# Designing a nanobody against a STAS domain protein

The target is a STAS domain-containing protein from Sulfitobacter.

Target sequence: MTCKIMLSDRLHSGKADDLIRLLAQKSGQDITIDGLKVLSVGARAAEILLRFQRFCLSSGHVFQIEASPDFVDDLRLMGMAEALLGGEQPL

Starting nanobody, numbered sequentially along its chain: EVQLVESGGGVVQPGGSLRLSCVASRINLAYQDMAWYRQTPGNQRDWLATIHMFYKTKYADSVKGRFTVSRDNAKNTVYLQMNSLRPEDTALYYCRDLDLGYWGQGTLVTVSS

This is the structural model for those sequences.
Amino acid sequence: MTCKIMLSDRLHSGKADDLIRLLAQKSGQDITIDGLKVLSVGARAAEILLRFQRFCLSSGHVFQIEASPDFVDDLRLMGMAEALLGGEQPL
Amino acid sequence: EVQLVESGGGVVQPGGSLRLSCVASRINLAYQDMAWYRQTPGNQRDWLATIHMFYKTKYADSVKGRFTVSRDNAKNTVYLQMNSLRPEDTALYYCRDLDLGYWGQGTLVTVSS
């Protein structure tokens, strides 16, 4: 069963601790990030998502992001789209 | 320079409790995996506990159930709650940033009857 985590519309460094706590509460299970309402994402938030992806995969769990076009665009500008959106299942 | 400063050590009787703190400067602990170690004279530093960025904890068997690691990212601080202390827990206690490899200077804990 996949846990869905809803992201806010603006993911920037001033809310990094909130994002870390939200993700930590849901760890230990298969994760889908609902990023369909995201209008912008900063580098710090993208790095947190990447580290959480690694954390999920190392535990044998699925990680995926359902990303809005704006979310995808921001990740591409940072060079992170393939890592976060093209990720493979852990096994 | 990144600094990790431990405090809260002292002298306590067997069965007692202490809470150690590790305060960081010039680094945001929210993004770091942090650990506690201890060292007795003439020996290597022994790993005790780890707390991950996402709050997962691990403990050495020797302290499991007695020690609890925690973090307060708003205060840039990691804690080690030590309960049911024994004479063999007497050591210099260090915190460590596992991502960057920095060590604190240590805080002394003495458990004696």

All structures and effects on binding described here were computed, not measured.

## 1. Tyr31 to Leu

The first candidate changed binder Tyr31, in CDR1, to Leu. The tyrosine hydrogen-bonded to target Arg44, packed against Arg44 and Ile48, and made a backbone hydrogen bond to Arg51.

Predicted binding was about the same, so the starting design remained the parent, the design on which the next candidate was built. Leucine kept the packing and the backbone bond but lost the hydrogen bond to Arg44, which apparently contributed little.

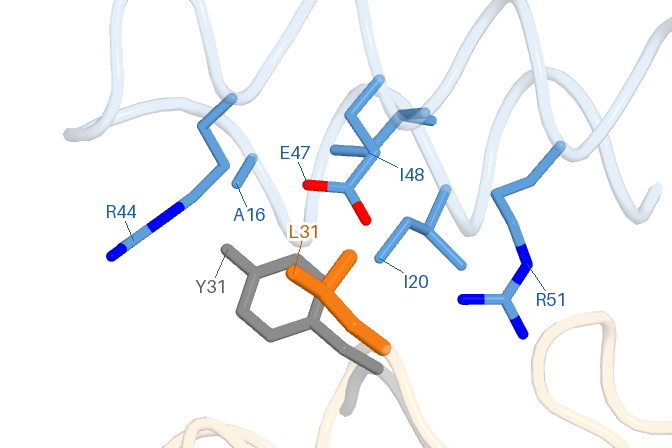
Tyr31 to Leu, with the old side chain in gray, the new one in orange and target residues, including Arg44, Ile48 and Arg51, in blue. Here and below, any dashes link polar atoms that lie close in one sampled model; some don't hold up in repeat predictions, and the text doesn't count them.

## 2. Met53 to Phe, Tyr55 to Ile, Asp99 to Phe

In CDR2, binder Met53 became Phe and Tyr55 became Ile, while Asp99 in CDR3 became Phe. Met53 had rested on target Ile20, Ile48 and Arg51, and Tyr55 on Ala24. Asp99 had no consistent contact.

The combination was computed to be unfavorable and was dropped. Its placement on the target was uncertain, and no single change could be blamed.

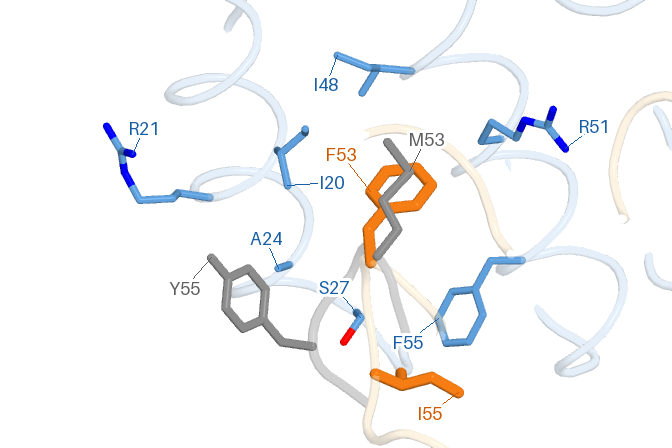
Met53 to Phe and Tyr55 to Ile, with target Ile20, Ala24, Ile48 and Arg51.

## 3. Tyr31 to His, Met53 to Leu, Tyr55 to His

Histidine replaced binder Tyr31 and Tyr55, and leucine replaced Met53. Between them, the old residues had touched target Ile20, Ala24, Arg44, Ile48 and Arg51.

This candidate was predicted to bind worse, and the parent stayed. No reliable pose emerged. Smaller, more polar rings may have packed less well, but their effect could not be separated from that of the leucine.

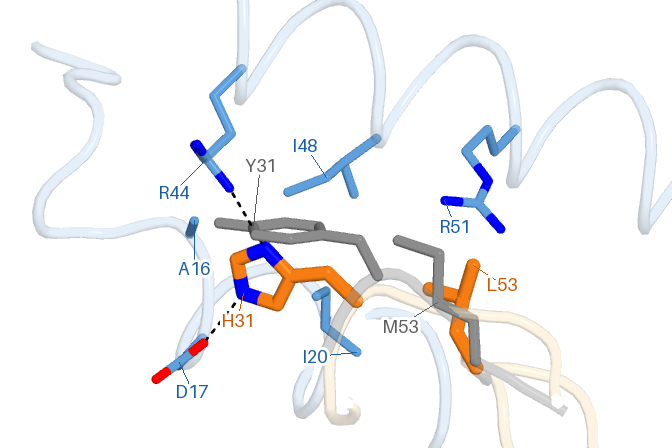
Tyr31 to His and Met53 to Leu, near target Ile20, Arg44, Ile48 and Arg51.

## 4. Tyr31 to Thr

Binder Tyr31, which lay against target Arg44 and Ile48, was shortened to threonine.

The change was computed to be neutral and was not kept. Only the backbone hydrogen bond to target Arg51 remained. Since the side-chain contacts vanished at no evident cost, the main chain probably supplied the more useful interaction here.

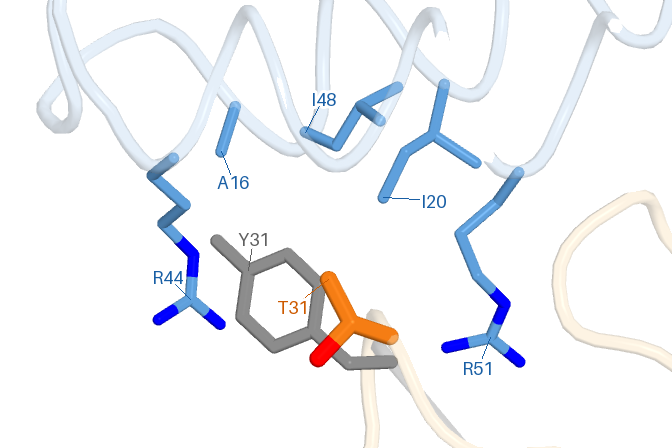
Tyr31 to Thr, with target Arg44, Ile48 and Arg51.

## 5. Tyr55 to Glu

Binder Tyr55, whose ring packed against target Ala24, was changed to glutamate.

This was expected to hurt binding, so the tyrosine was retained. The candidate had no dependable pose. An alanine methyl group offers a carboxylate nothing to pair with, and the ring may also have helped to shape CDR2.

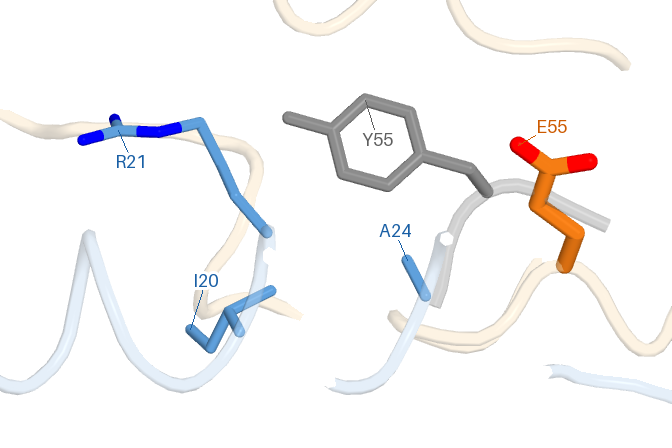
Tyr55 to Glu, beside target Ile20, Arg21 and Ala24.

## 6. Met53 to Leu, Phe54 to Val, Tyr55 to Asp

Consecutive CDR2 residues changed together: Met53 to Leu, Phe54 to Val and Tyr55 to Asp. Met53 had touched target Ile20, Ile48 and Arg51, and Tyr55 had touched Ala24. Between them, Phe54 sat among target Ile20, Leu23, Ala24, Ile48, Arg51, Phe52 and Phe55, a largely hydrophobic pocket formed by helical residues.

The candidate was predicted to bind far worse and was discarded. It could not be placed with confidence. Valine would fill much less of the pocket, although the neighboring changes may have shared the blame.

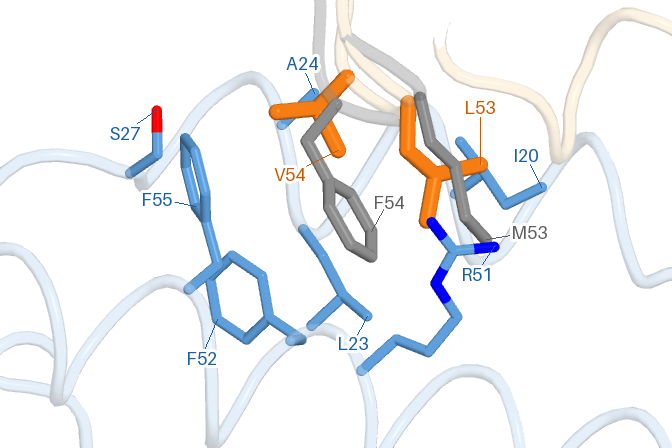
Phe54 to Val and Met53 to Leu, overlaid on the parent's pose, with target Ile20, Leu23, Phe52 and Phe55.

## 7. Tyr31 to Lys

Lysine replaced binder Tyr31, next to target Arg44, Ile48 and Arg51.

The change was computed to be unfavorable and was rejected. The pose became uncertain. Uncharged leucine and threonine had been tolerated, so the likely problem was a positive charge close to the target's arginines.

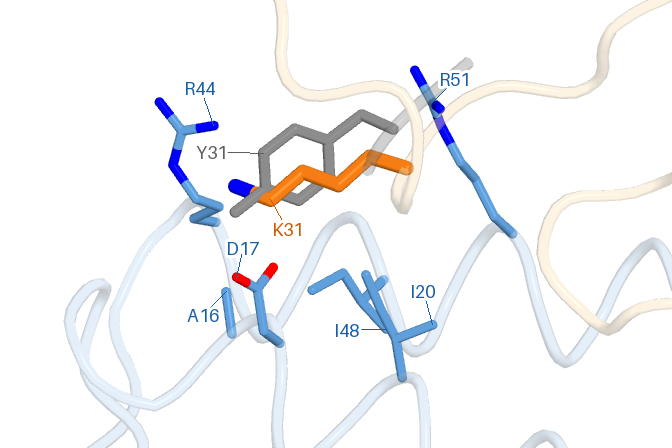
Tyr31 to Lys, with target Arg44, Ile48 and Arg51.

## 8. Leu100 to Gly

Binder Leu100, in CDR3, made no lasting contact with the target and was changed to glycine.

Predicted binding hardly moved, and the parent was kept. Glycine made no lasting contact either, consistent with a position outside the interface.

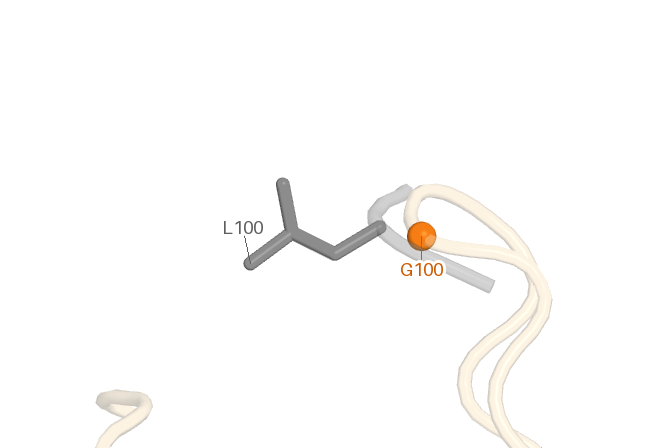
Leu100 to Gly, with no target residue near enough to be drawn.

## 9. His52 to Asn

Binder His52, in CDR2, only grazed target Phe55. It became asparagine, a smaller polar residue.

The candidate was predicted to bind better and became the new parent. Asn52 also just brushed target Phe55, so its contacts did not explain the gain. An effect on the shape of the loop was one possibility.

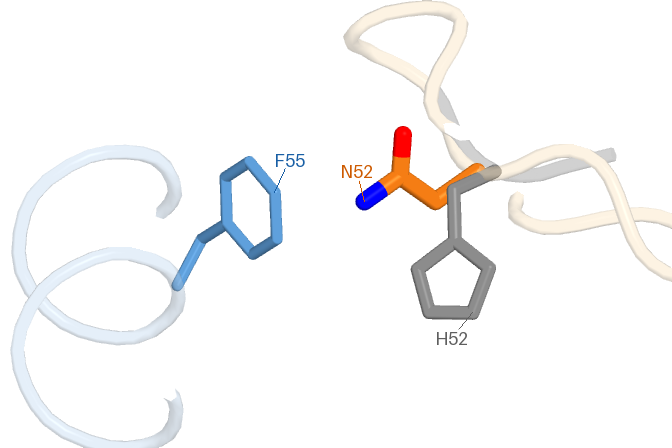
His52 to Asn, beside target Phe55.

## 10. Phe54 to Ile

Binder Phe54, seated in the pocket lined by target Ile20, Leu23, Phe52 and Phe55, was changed to isoleucine.

This change was computed to be strongly unfavorable, and Phe54 stayed. No trustworthy pose was found. Isoleucine is hydrophobic too, which suggested that the pocket also required the size and flat shape of the ring.

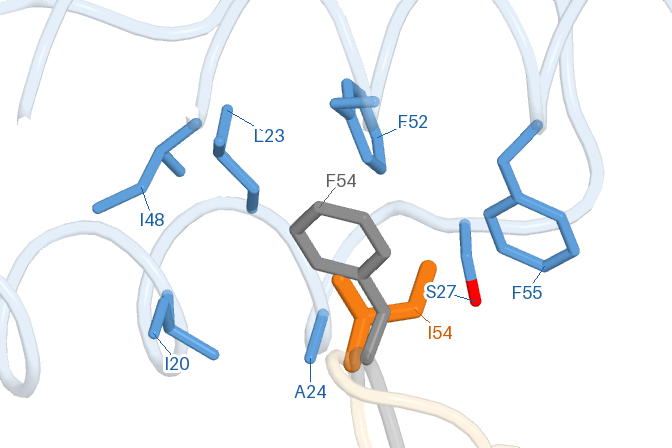
Phe54 to Ile, overlaid on the parent's pose, among target Ile20, Leu23, Ile48, Phe52 and Phe55.

## 11. Phe54 to Lys

Lysine took the place of binder Phe54 in the same hydrophobic pocket of the target.

It was expected to hurt binding severely and was not adopted. The binder's position was again unresolved. Besides lacking the ring, lysine would probably have buried a charge among nonpolar side chains, with target Arg51 nearby.

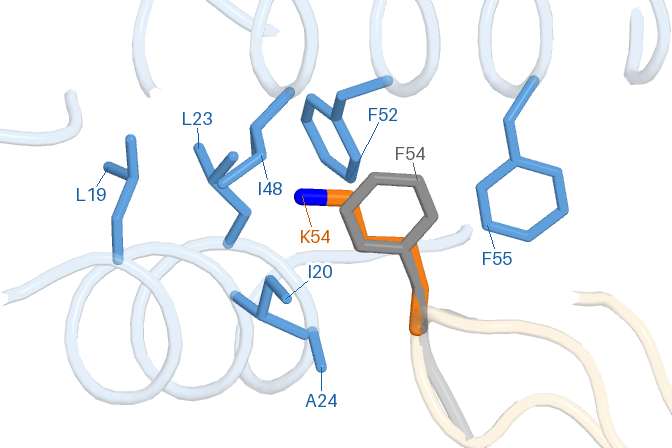
Phe54 to Lys, overlaid on the parent's pose, with target Ile20, Leu23, Phe52 and Phe55.

## 12. Lys56 to His

Binder Lys56, in CDR2, lay against target Phe55 and was changed to histidine.

The change was computed to be favorable, and this candidate, carrying Asn52 and His56, became the parent. His56 packed against the same phenylalanine. A flat, mostly uncharged ring may have suited that aromatic surface better than a flexible, charged chain.

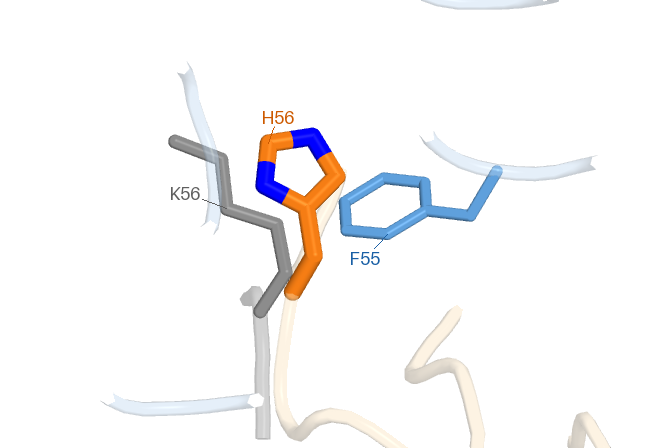
Lys56 to His, against target Phe55.

## 13. Tyr55 to Ile

In the current parent, binder Tyr55 touched target Ala24 only lightly. It was changed to isoleucine.

The candidate was predicted to bind worse and was set aside. Ile55 made no regular contact with the target. So faint a contact hardly accounted for the loss. As both glutamate and isoleucine had fared poorly, the tyrosine may have supported the loop that presented binder Phe54.

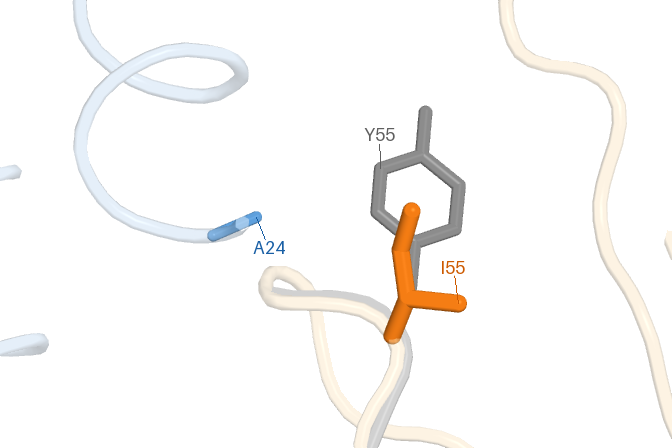
Tyr55 to Ile, near target Ala24.

## 14. Tyr31 to Arg, Asp33 to Ala, Asp99 to Asn

Binder Tyr31 became Arg, Asp33 in CDR1 became Ala, and Asp99 became Asn. In this parent, Tyr31 packed against target Ala16, Ile20 and Arg44 and kept its backbone bond to Arg51. Both aspartates now formed salt bridges with target Arg51.

Together the changes were computed to be highly unfavorable, and none was kept. There was no credible pose. Removing the acids while adding a positive charge probably spoiled the match with the target's arginines, though the individual costs were unknown.

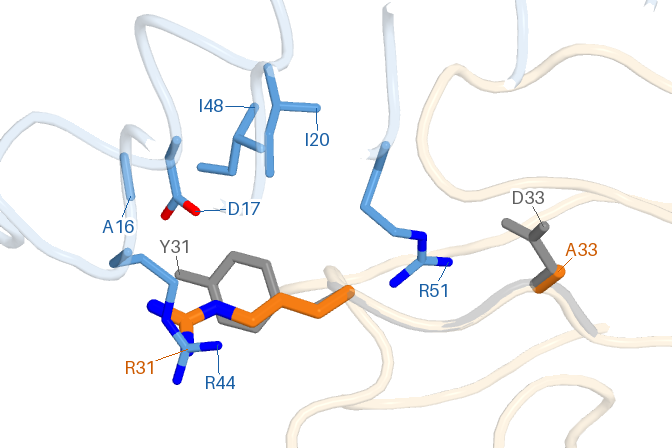
Tyr31 to Arg and Asp33 to Ala, overlaid on the parent's pose, with target Arg44, Ile48 and Arg51.

## 15. Tyr31 to Leu

Leucine was tried at binder position 31 again, this time in the parent whose Tyr31 rested on target Ala16, Ile20 and Arg44.

Predicted binding was essentially unchanged, and the parent stood. Leu31 packed against target Ile48 instead and preserved the backbone bond to Arg51. That bond was common to all the tolerated residues here, whereas their packing varied.

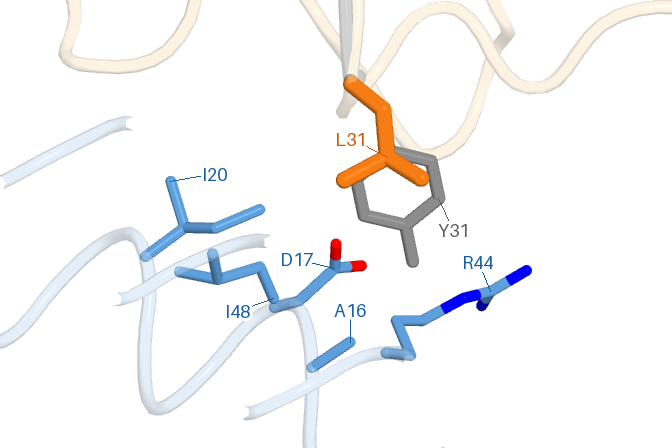
Tyr31 to Leu, with target Ala16, Ile20, Arg44 and Ile48.

## 16. Ala30 to Gly

Binder Ala30, in CDR1, made marginal contact with target Ile20 and was changed to glycine.

The change was expected neither to help nor to hurt, and was not carried forward. Gly30 had the same faint contact, so the methyl group had probably added little.

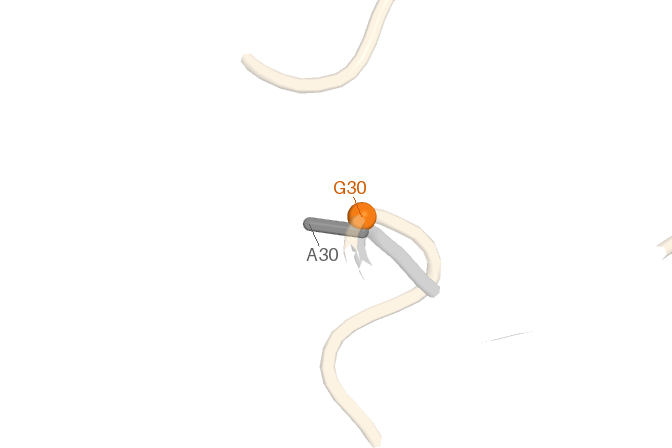
Ala30 to Gly, with no target residue close enough to be shown.

## 17. Asp33 to Asn

Binder Asp33, salt-bridged to target Arg51, became asparagine, which has a similar shape but no charge.

This candidate was predicted to bind worse, so Asp33 was retained. Asn33 had no stable contact. Binder Asp99 also lost its salt bridge to target Arg51, and binder Tyr31 lost its packing against Ala16. The charge at position 33 therefore seemed to hold neighboring contacts in place as well as its own.

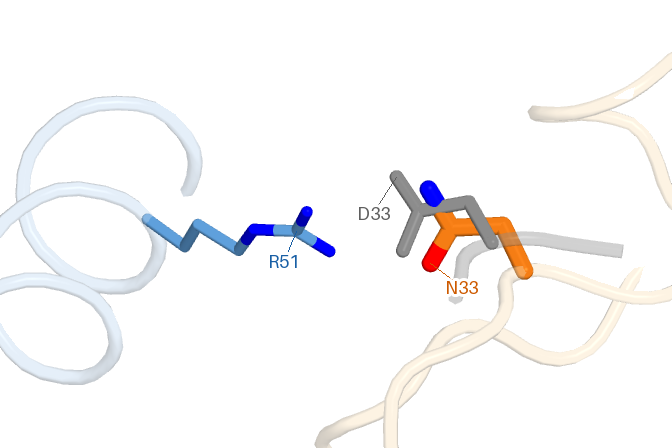
Asp33 to Asn, beside target Arg51.

## 18. Phe54 to Pro

Proline replaced binder Phe54, whose ring reached target Leu23, Phe52 and the rest of the pocket.

The candidate was predicted to bind much worse and was abandoned. Its pose could not be established. Like isoleucine and lysine, proline lacked an aromatic ring to fill the pocket, and its restricted backbone may also have distorted CDR2.

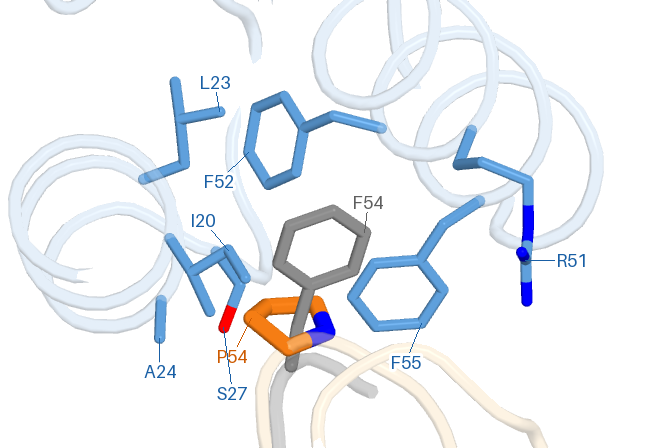
Phe54 to Pro, overlaid on the parent's pose, with target Ile20, Leu23, Phe52 and Phe55.

## 19. Ala30 to Ile, Tyr31 to Leu, Met53 to Ile

Binder Ala30 became Ile, Tyr31 became Leu and Met53 became Ile. Ala30 had skimmed target Ile20, Tyr31 had packed against Ala16, Ile20 and Arg44, and Met53 had lain on Ile20 and Arg51.

The combination was computed to be favorable, and all three changes were kept. Ile30 packed against target Ala16, Asp17 and Ile20. Leu31 met Ile48 and kept the backbone bond to Arg51, while Ile53 packed against Arg51 alone. Ile30 plausibly covered surface that the other two had vacated. Leu31 had been neutral by itself, but neither isoleucine was tested alone, so the gain could be credited only to the set.

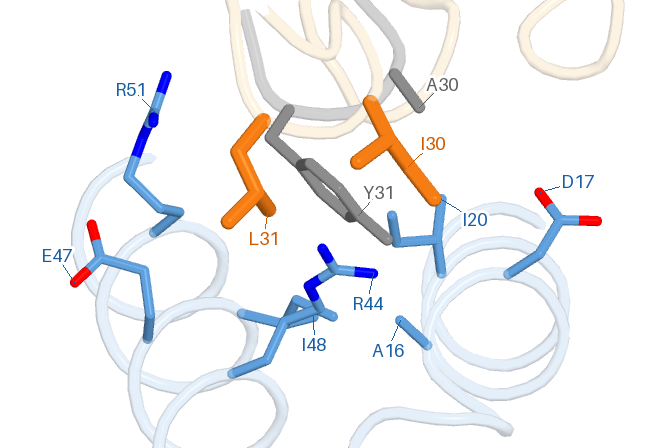
Tyr31 to Leu and Ala30 to Ile, with target Ala16, Asp17, Ile20, Ile48 and Arg51.

## What this target wants from a binder

That last candidate was the best overall, differing from the start by Ile30, Leu31, Asn52, Ile53 and His56. It was predicted to bind far better than the starting nanobody, with moderate confidence in the modelled interface.

Final sequence: EVQLVESGGGVVQPGGSLRLSCVASRINLILQDMAWYRQTPGNQRDWLATINIFYHTKYADSVKGRFTVSRDNAKNTVYLQMNSLRPEDTALYYCRDLDLGYWGQGTLVTVSS

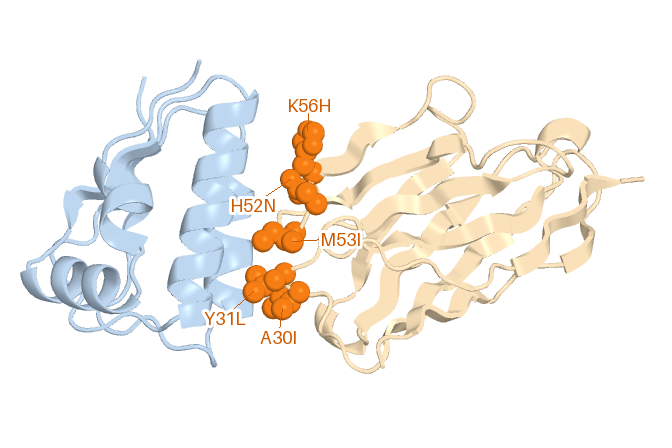
The final complex, with the target in pale blue, the binder in pale orange and the side chains that differ from the start as orange spheres.

Above all, the predictions favored phenylalanine at binder position 54, filling the pocket of target Ile20, Leu23, Ala24, Ile48, Arg51, Phe52 and Phe55. Every replacement was computed to be very costly, although no other aromatic residue was tried.

They also favored negative charge around target Arg51. Binder Asp33 and Asp99 both formed salt bridges to it, with the evidence clearest for Asp33. Binder position 31 added a backbone hydrogen bond to that arginine and accepted tyrosine, leucine or threonine.

Around the pocket, the preferred binder residues were His56 against target Phe55, and Asn52 and Tyr55 for reasons their contacts left unclear. Branched hydrophobic residues at binder positions 30, 31 and 53 were favored as a group, covering the target from Ala16 and Ile20 across to Ile48 and Arg51.

The changes that the predictions advised against were removing the ring at binder position 54, neutralizing Asp33, placing a positive charge at position 31, and exchanging Tyr55 for glutamate or isoleucine.